# Fitting a helical minibinder to a bacterial protein-tyrosine-phosphatase

The binder covers a patch of this phosphatase made mostly of loops, where exposed tyrosines lie among aliphatic and charged side chains, with short stretches of helix at the edges. All structures and changes in binding described here are computed, and none is confirmed by measurement.

Target sequence: MEKVLFVCLGNICRSPTAHGVMQSIVTEKQLSQRIFVDSAGTASYHVGQPADIRSREHAQKRGYQLDSRARQFTSADFEDFDWIIAMDDSNFDNIMALATTPAHRKKVHRFMSFCPGYQNKFTQVPDPYYDGESGFETVLDIVEEGCQHLLLQLEKAF

Starting binder: SREEVNKVLLAIFLRFKPRVERASTPEEMLEIFKEIREVFKERGISEQDLRDVVKEMIYVFEQSTGDEGKAREIYERWERQ

Modelled complex:
Amino acid sequence: MEKVLFVCLGNICRSPTAHGVMQSIVTEKQLSQRIFVDSAGTASYHVGQPADIRSREHAQKRGYQLDSRARQFTSADFEDFDWIIAMDDSNFDNIMALATTPAHRKKVHRFMSFCPGYQNKFTQVPDPYYDGESGFETVLDIVEEGCQHLLLQLEKAF
Amino acid sequence: SREEVNKVLLAIFLRFKPRVERASTPEEMLEIFKEIREVFKERGISEQDLRDVVKEMIYVFEQSTGDEGKAREIYERWERQ
């Protein structure tokens, strides 16, 4: 079982979107016995809340369900997950600040490392909050590509 | 330790959240951020952590008021400082 965790700040927009898209791909390919998907936030401000309604609505129009509830990333996640994927640089730095071993640090990746088609435009998955409705579509476009490439990497471990 | 910083950040967030929920103007929000910045300076908390808390407070304001336009104005005015 390969275990994958997407992490943003609040766990209400970007990481729930990646979670829902990846889960949809995993389910469609009948890989639920091989790949486990979850998401978390570097902060706890929204713990227990569903994904932002705009993120959910935009994802739903593409056929994705964002069913996650916000939770905080903790050091226990280093033991529980094989892949810890930060949506932006602040997320990456905050996760790395909790890492205590080289083995922990090797699990941490930037989401954009899986997005060759968008790396020229974006160094980070953009926060959709400040870009209106097109920001939520942009996040979905990036996340769809990144999740497909991540799946290819996970399949090498089979 | 980062875990201790995270606990302090949550405590500060919860302390100011009720004022944010009662705020209705950009001016009120910018005053709250000035107070939060002073608390952060006193505790030696990073500017990156301050930016993250401010973004989450603006999100609380938007959810409380339903006013995306004012939330964007607050963010833009804060960034210019």

Binder helix 3 runs across the patch, flanked by helix 1 at target Y45 and helix 4 at target Y130. Each round makes substitutions in the best binder so far, called the baseline. Both chains have an L9 and a D52, so the owner matters.

## Around target R54 and D52

Binder F13 rests on target Y45, while binder E62 forms a salt bridge with target R54 and lies against Y129. Does binding get worse or better with F13L and E62I? Worse, the prediction says. Both new side chains keep their tyrosine contacts, but isoleucine cannot pair with R54. The lost bridge may be the cost, though neither substitution is tested alone.

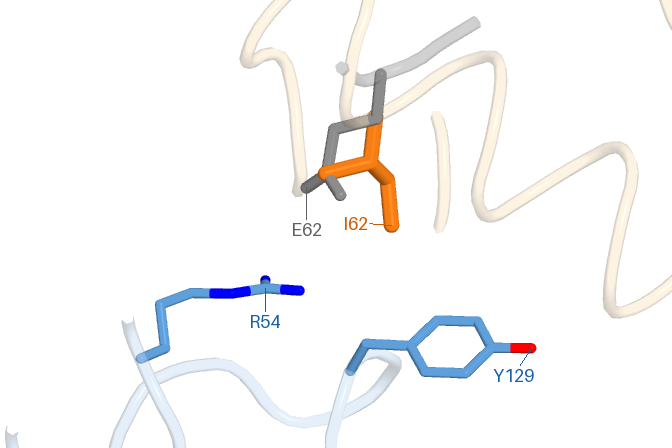
E62I beside target R54 and Y129, with the old side chain gray, the new one orange and target residues blue, as in all close-ups. Dashes in these pictures mark polar contacts in a single prediction; the discussion ignores those that don't recur across predictions.

Binder V53 only grazes target Y45, and binder E68 pairs with target R54. Is the V53F, E68P variant worse at binding than the baseline? No, it is predicted to be better, and both substitutions carry forward. F53 packs against Y45, while P68 makes no lasting contact in this model. The added ring contact may outweigh the lost bridge, but the credit cannot be divided.

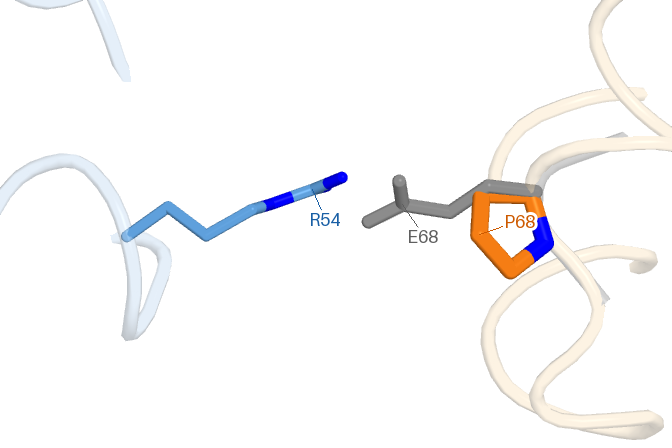
E68P with target R54.

Binder Y59 nestles among target I12, H46, D52 and Y129, hydrogen-bonding to that D52, while binder Q63 brushes target D52 and R54. Does the Y59H, Q63K variant bind more tightly than the baseline? No, far less tightly in the model. H59 keeps I12 and Y129 but loses H46 and the aspartate, and K63 hydrogen-bonds to target Q49. Histidine is plausibly too short to span the site, although the lysine may contribute.

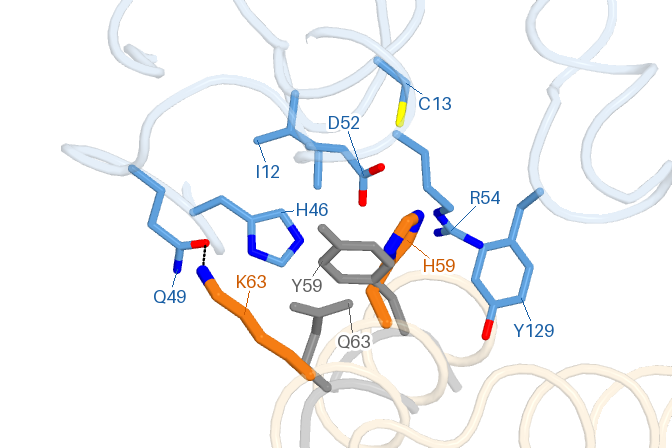
Y59H and Q63K among target I12, C13, H46, Q49, D52, R54 and Y129.

Does Y59E alone, replacing that same well-connected tyrosine, weaken or strengthen the grip? It greatly weakens the predicted grip, and the binder can no longer be placed reliably. Glutamate removes the ring and would bring negative charge toward target D52, so the site probably needs both the tyrosine's bulk and its hydrogen-bond donor.

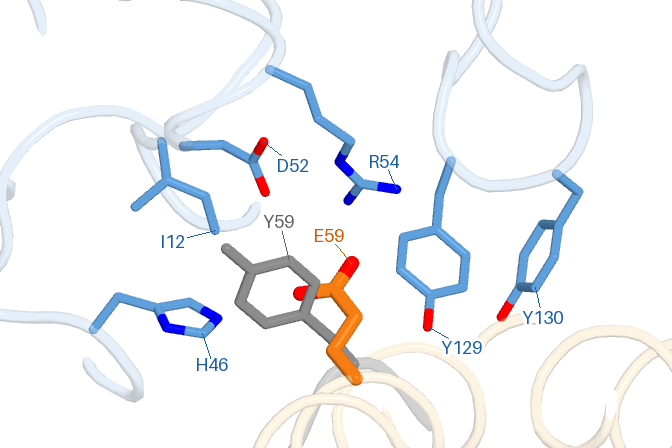
Y59E among target I12, H46, D52, R54, Y129 and Y130.

Binder Q63 still sits just at the edge of target D52 and R54. Does binding get worse or better with Q63R? Better, by computation, and R63 joins the baseline. The arginine forms a salt bridge with target D52, which seems to outweigh the like charge of nearby R54. Elsewhere, binder D52 gains a hydrogen bond to target N94, and binder P68 settles against target Y130.

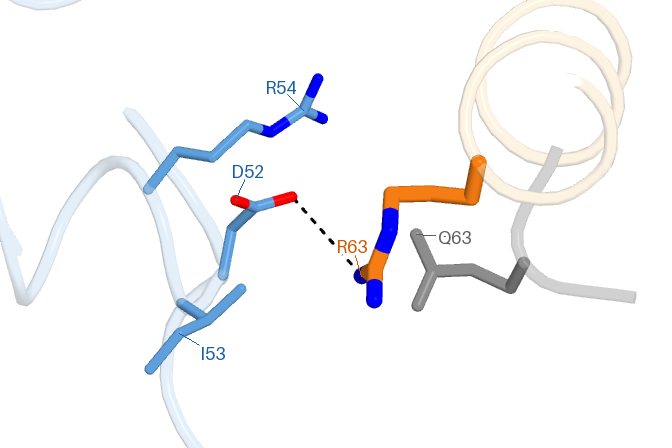
Q63R near target D52, I53 and R54.

## Around target L9 and Y45

Binder D52 touches target L9 and hydrogen-bonds to S90 and N94, while binder F53 leans on target Y45. Is the D52I, F53I variant worse than the baseline? Yes, its predicted binding is much worse. The isoleucines still touch target L9 and Y45, but the hydrogen bonds vanish and the binder shifts, also breaking the bond from its Y59 to target D52. The aspartate may help hold helix 3 in register, though losing the F53 ring could matter too.

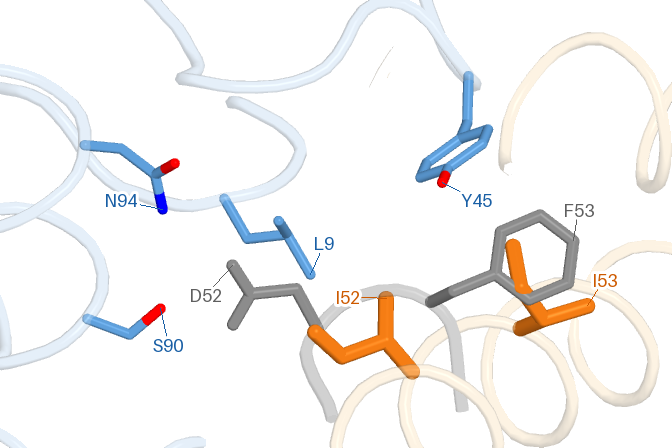
D52I and F53I with target L9, Y45, S90 and N94.

Binder L10 lies against target Y45. Does L10F make the binder hold on more tightly? No, much less tightly, as modelled. F10 reaches target S44 as well as Y45, but binder L9 leaves Y45, binder D52 loses target N94, and binder R63 loses its salt bridge. The larger side chain may nudge the binder away from more useful contacts.

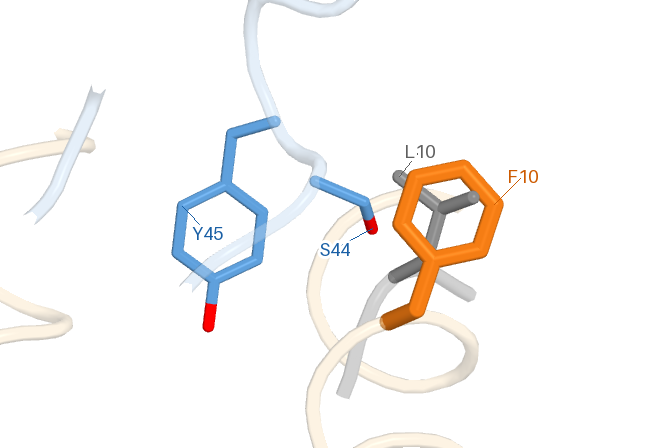
L10F beside target S44 and Y45.

Binder Q48 hydrogen-bonds to target S90, binder E56 touches target L9 and Y45 and hydrogen-bonds to H46, and binder Y75 rests on target Y130. Do Q48N, E56T and Y75R together weaken or strengthen the grip? They are predicted to strengthen it, and all three enter the baseline. N48 bonds to target N94 instead, T56 keeps only Y45, and R75 still lies against Y130. These contacts do not explain the gain, and no single substitution can claim it.

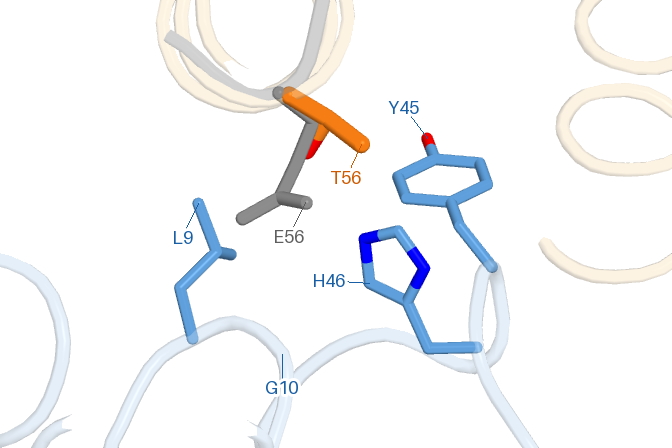
E56T with target L9, G10, Y45 and H46.

Binder L9 and L10 both press on target Y45. Does binding get worse or better with L9F and L10V? Far worse in the prediction, with no trustworthy bound arrangement. Enlarging one leucine while shortening its neighbor may spoil the surface that cradles the tyrosine.

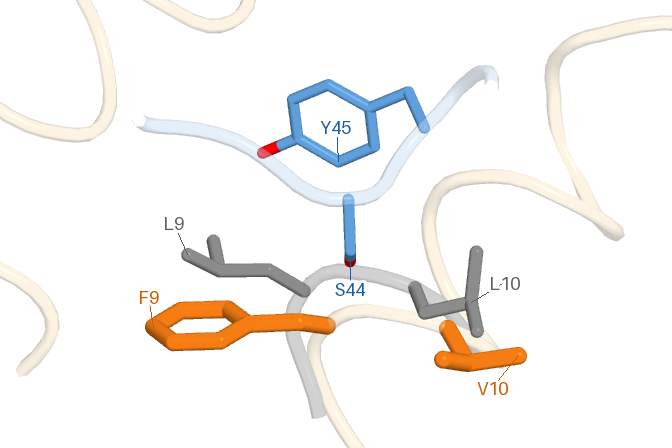
L9F and L10V near target S44 and Y45, with the variant laid onto the earlier design's pose.

## Along binder helix 3

Binder K55 touches target L9 and makes a backbone hydrogen bond with Y129. Binder Y59 fills its site by target I12 and H46, and binder E62 contacts target R54 and Y129. Is the K55L, Y59N, E62D variant worse than the baseline? Yes, it is expected to bind far worse. L55 merely skims Y130, N59 keeps only Y129, and D62 holds its bridge to R54 but leaves Y129. Shorter side chains probably leave the interface underfilled, and losing Y59 is a likely part of that.

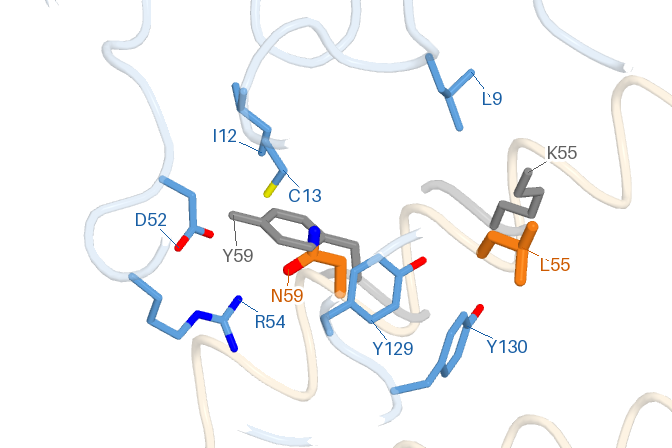
Y59N and K55L among target L9, I12, C13, D52, R54, Y129 and Y130.

Binder L10 contacts target Y45, and binder E62 pairs with target R54 beside Y129. Does the L10V, E62F variant bind more tightly than the baseline? No, the modelled binding is much weaker. V10 hardly reaches S44 and Y45, while F62 lies against R54 and Y129 with no charge to offer. Binder R63 loses its bridge too, so both looser packing and lost charge pairing could be responsible.

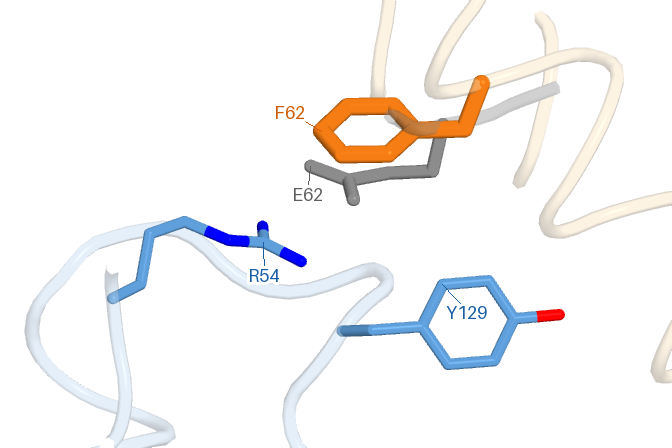
E62F with target R54 and Y129.

Binder R63 pairs with target D52, close to R54. Does R63M weaken or strengthen the grip? It weakens it, according to the model. Methionine scarcely meets either residue, and binder N48 and D52 lose their bonds to target N94. Since methionine is long but neutral, arginine's charged tip appears to be what counts.

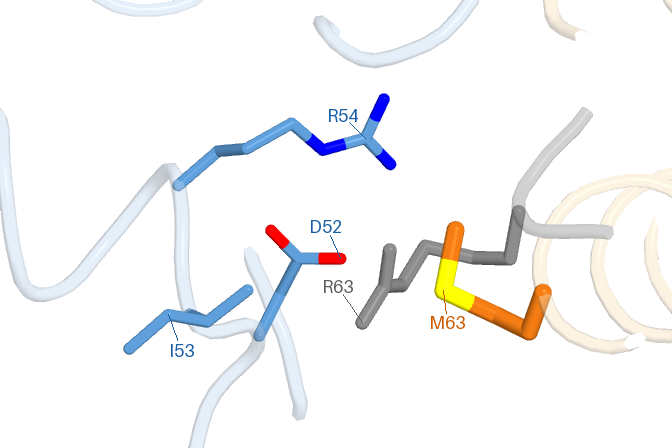
R63M near target D52, I53 and R54.

Binder D52 sits against target L9, bonded to S90 and N94. Does binding get worse or better with D52W? Much worse by prediction, and no dependable placement emerges. Tryptophan is probably too bulky here and cannot reproduce the carboxylate's hydrogen bonds. The earlier isoleucine variant also fits a need for a small polar residue.

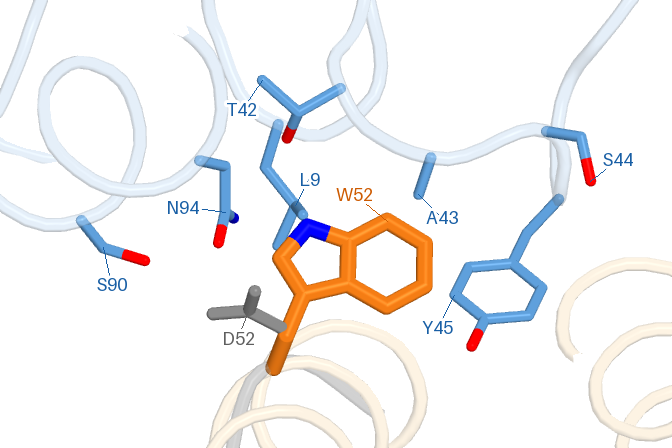
D52W near target L9, T42, A43, S44, Y45, S90 and N94, with the variant laid onto the earlier design's pose.

## The target's tyrosine-bearing loops

Binder F13 and F53 flank target Y45, and binder P68 rests on target Y130 and G132. Is the F13L, F53W, P68W variant worse than the baseline? Yes, predicted binding is worse. L13 keeps Y45 and W68 adds target D131, but W53 has no stable contact and binder L9 slips off Y45. Poorer packing around that tyrosine may outweigh the added reach.

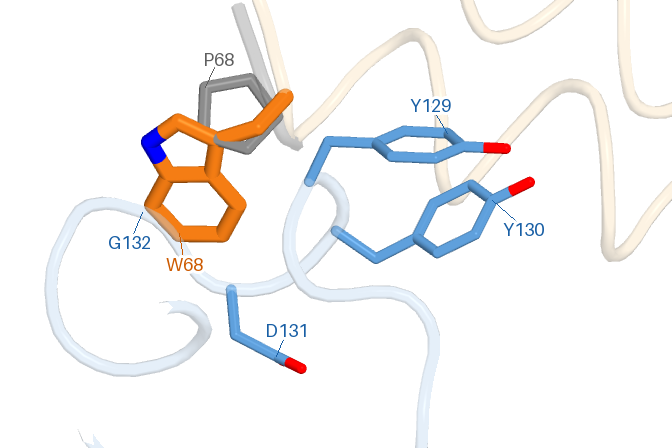
P68W beside target Y129, Y130, D131 and G132.

Binder F53 contacts target Y45, and binder Y59 links target I12, H46, D52 and Y129. Binder R72 bonds to the backbone of target Y130 and pairs with D131. Does the F53H, Y59H, R72M variant bind more tightly? No, it is computed to bind far less tightly. H53 stays on Y45, H59 keeps Y129 but otherwise turns to target D127, and M72 simply rests on Y130. Losing the Y59 contacts is a likely cause, perhaps compounded by losing the arginine's bonds.

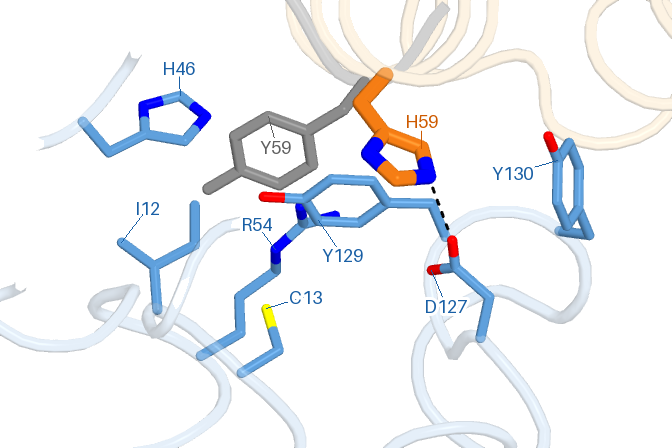
Y59H among target I12, C13, H46, R54, D127, Y129 and Y130.

Binder T56 touches target Y45, and binder R63 pairs with target D52. Do T56E and R63Q, both returns to starting residues, weaken or strengthen the grip? They weaken the predicted grip. E56 regains target L9 and H46, while Q63 trades the salt bridge for a hydrogen bond to target R54. The result fits the other evidence for arginine at 63, but leaves the role of position 56 unsettled.

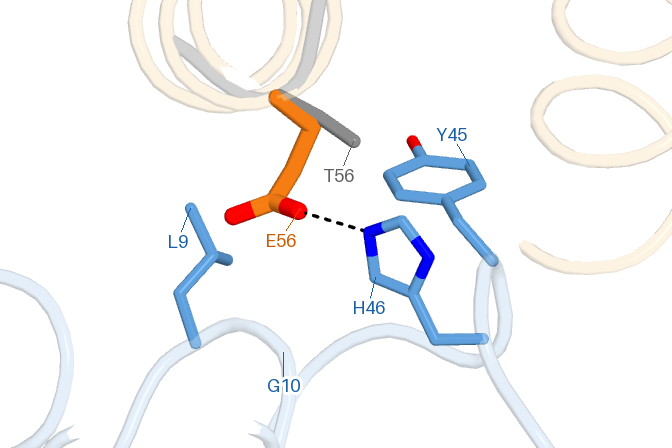
T56E with target L9, G10, Y45 and H46.

## The whole interface

The best design carries Q48N, V53F, E56T, Q63R, E68P and Y75R. It is predicted to bind far better than the start, and its interface is modelled with confidence.

Final binder: SREEVNKVLLAIFLRFKPRVERASTPEEMLEIFKEIREVFKERGISENDLRDFVKTMIYVFERSTGDPGKAREIRERWERQ

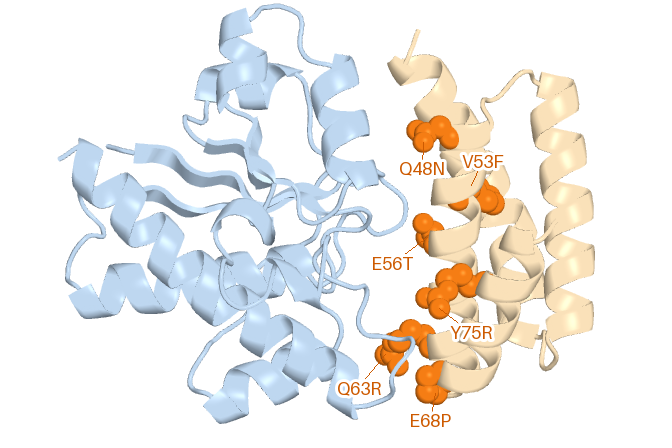
The final complex, with the target pale blue, the binder pale orange and side chains that differ from the start as orange spheres.

The predictions favor a tyrosine at binder position 59, packed among target I12, H46 and Y129 and bonded to target D52. Further along helix 3, they favor arginine at 63 for that same aspartate and, less certainly, glutamate at 62 for target R54. Binder position 52 suits a small polar acceptor, aspartate, facing target S90 and N94.

Around target Y45, the favored binder surface is hydrophobic and closely fitted, with leucines at 9 and 10 and phenylalanines at 13 and 53. At the other flank, binder P68 and R75 rest on target Y130, while binder R72 pairs with D131. Apart from L10, the evidence for these flanking residues comes from combined substitutions.

The predictions argue against replacing binder Y59 with something smaller, swapping the polar partners at 52, 62 or 63 for hydrophobic ones, or adding bulk at 10 or 52 merely to touch more of the target.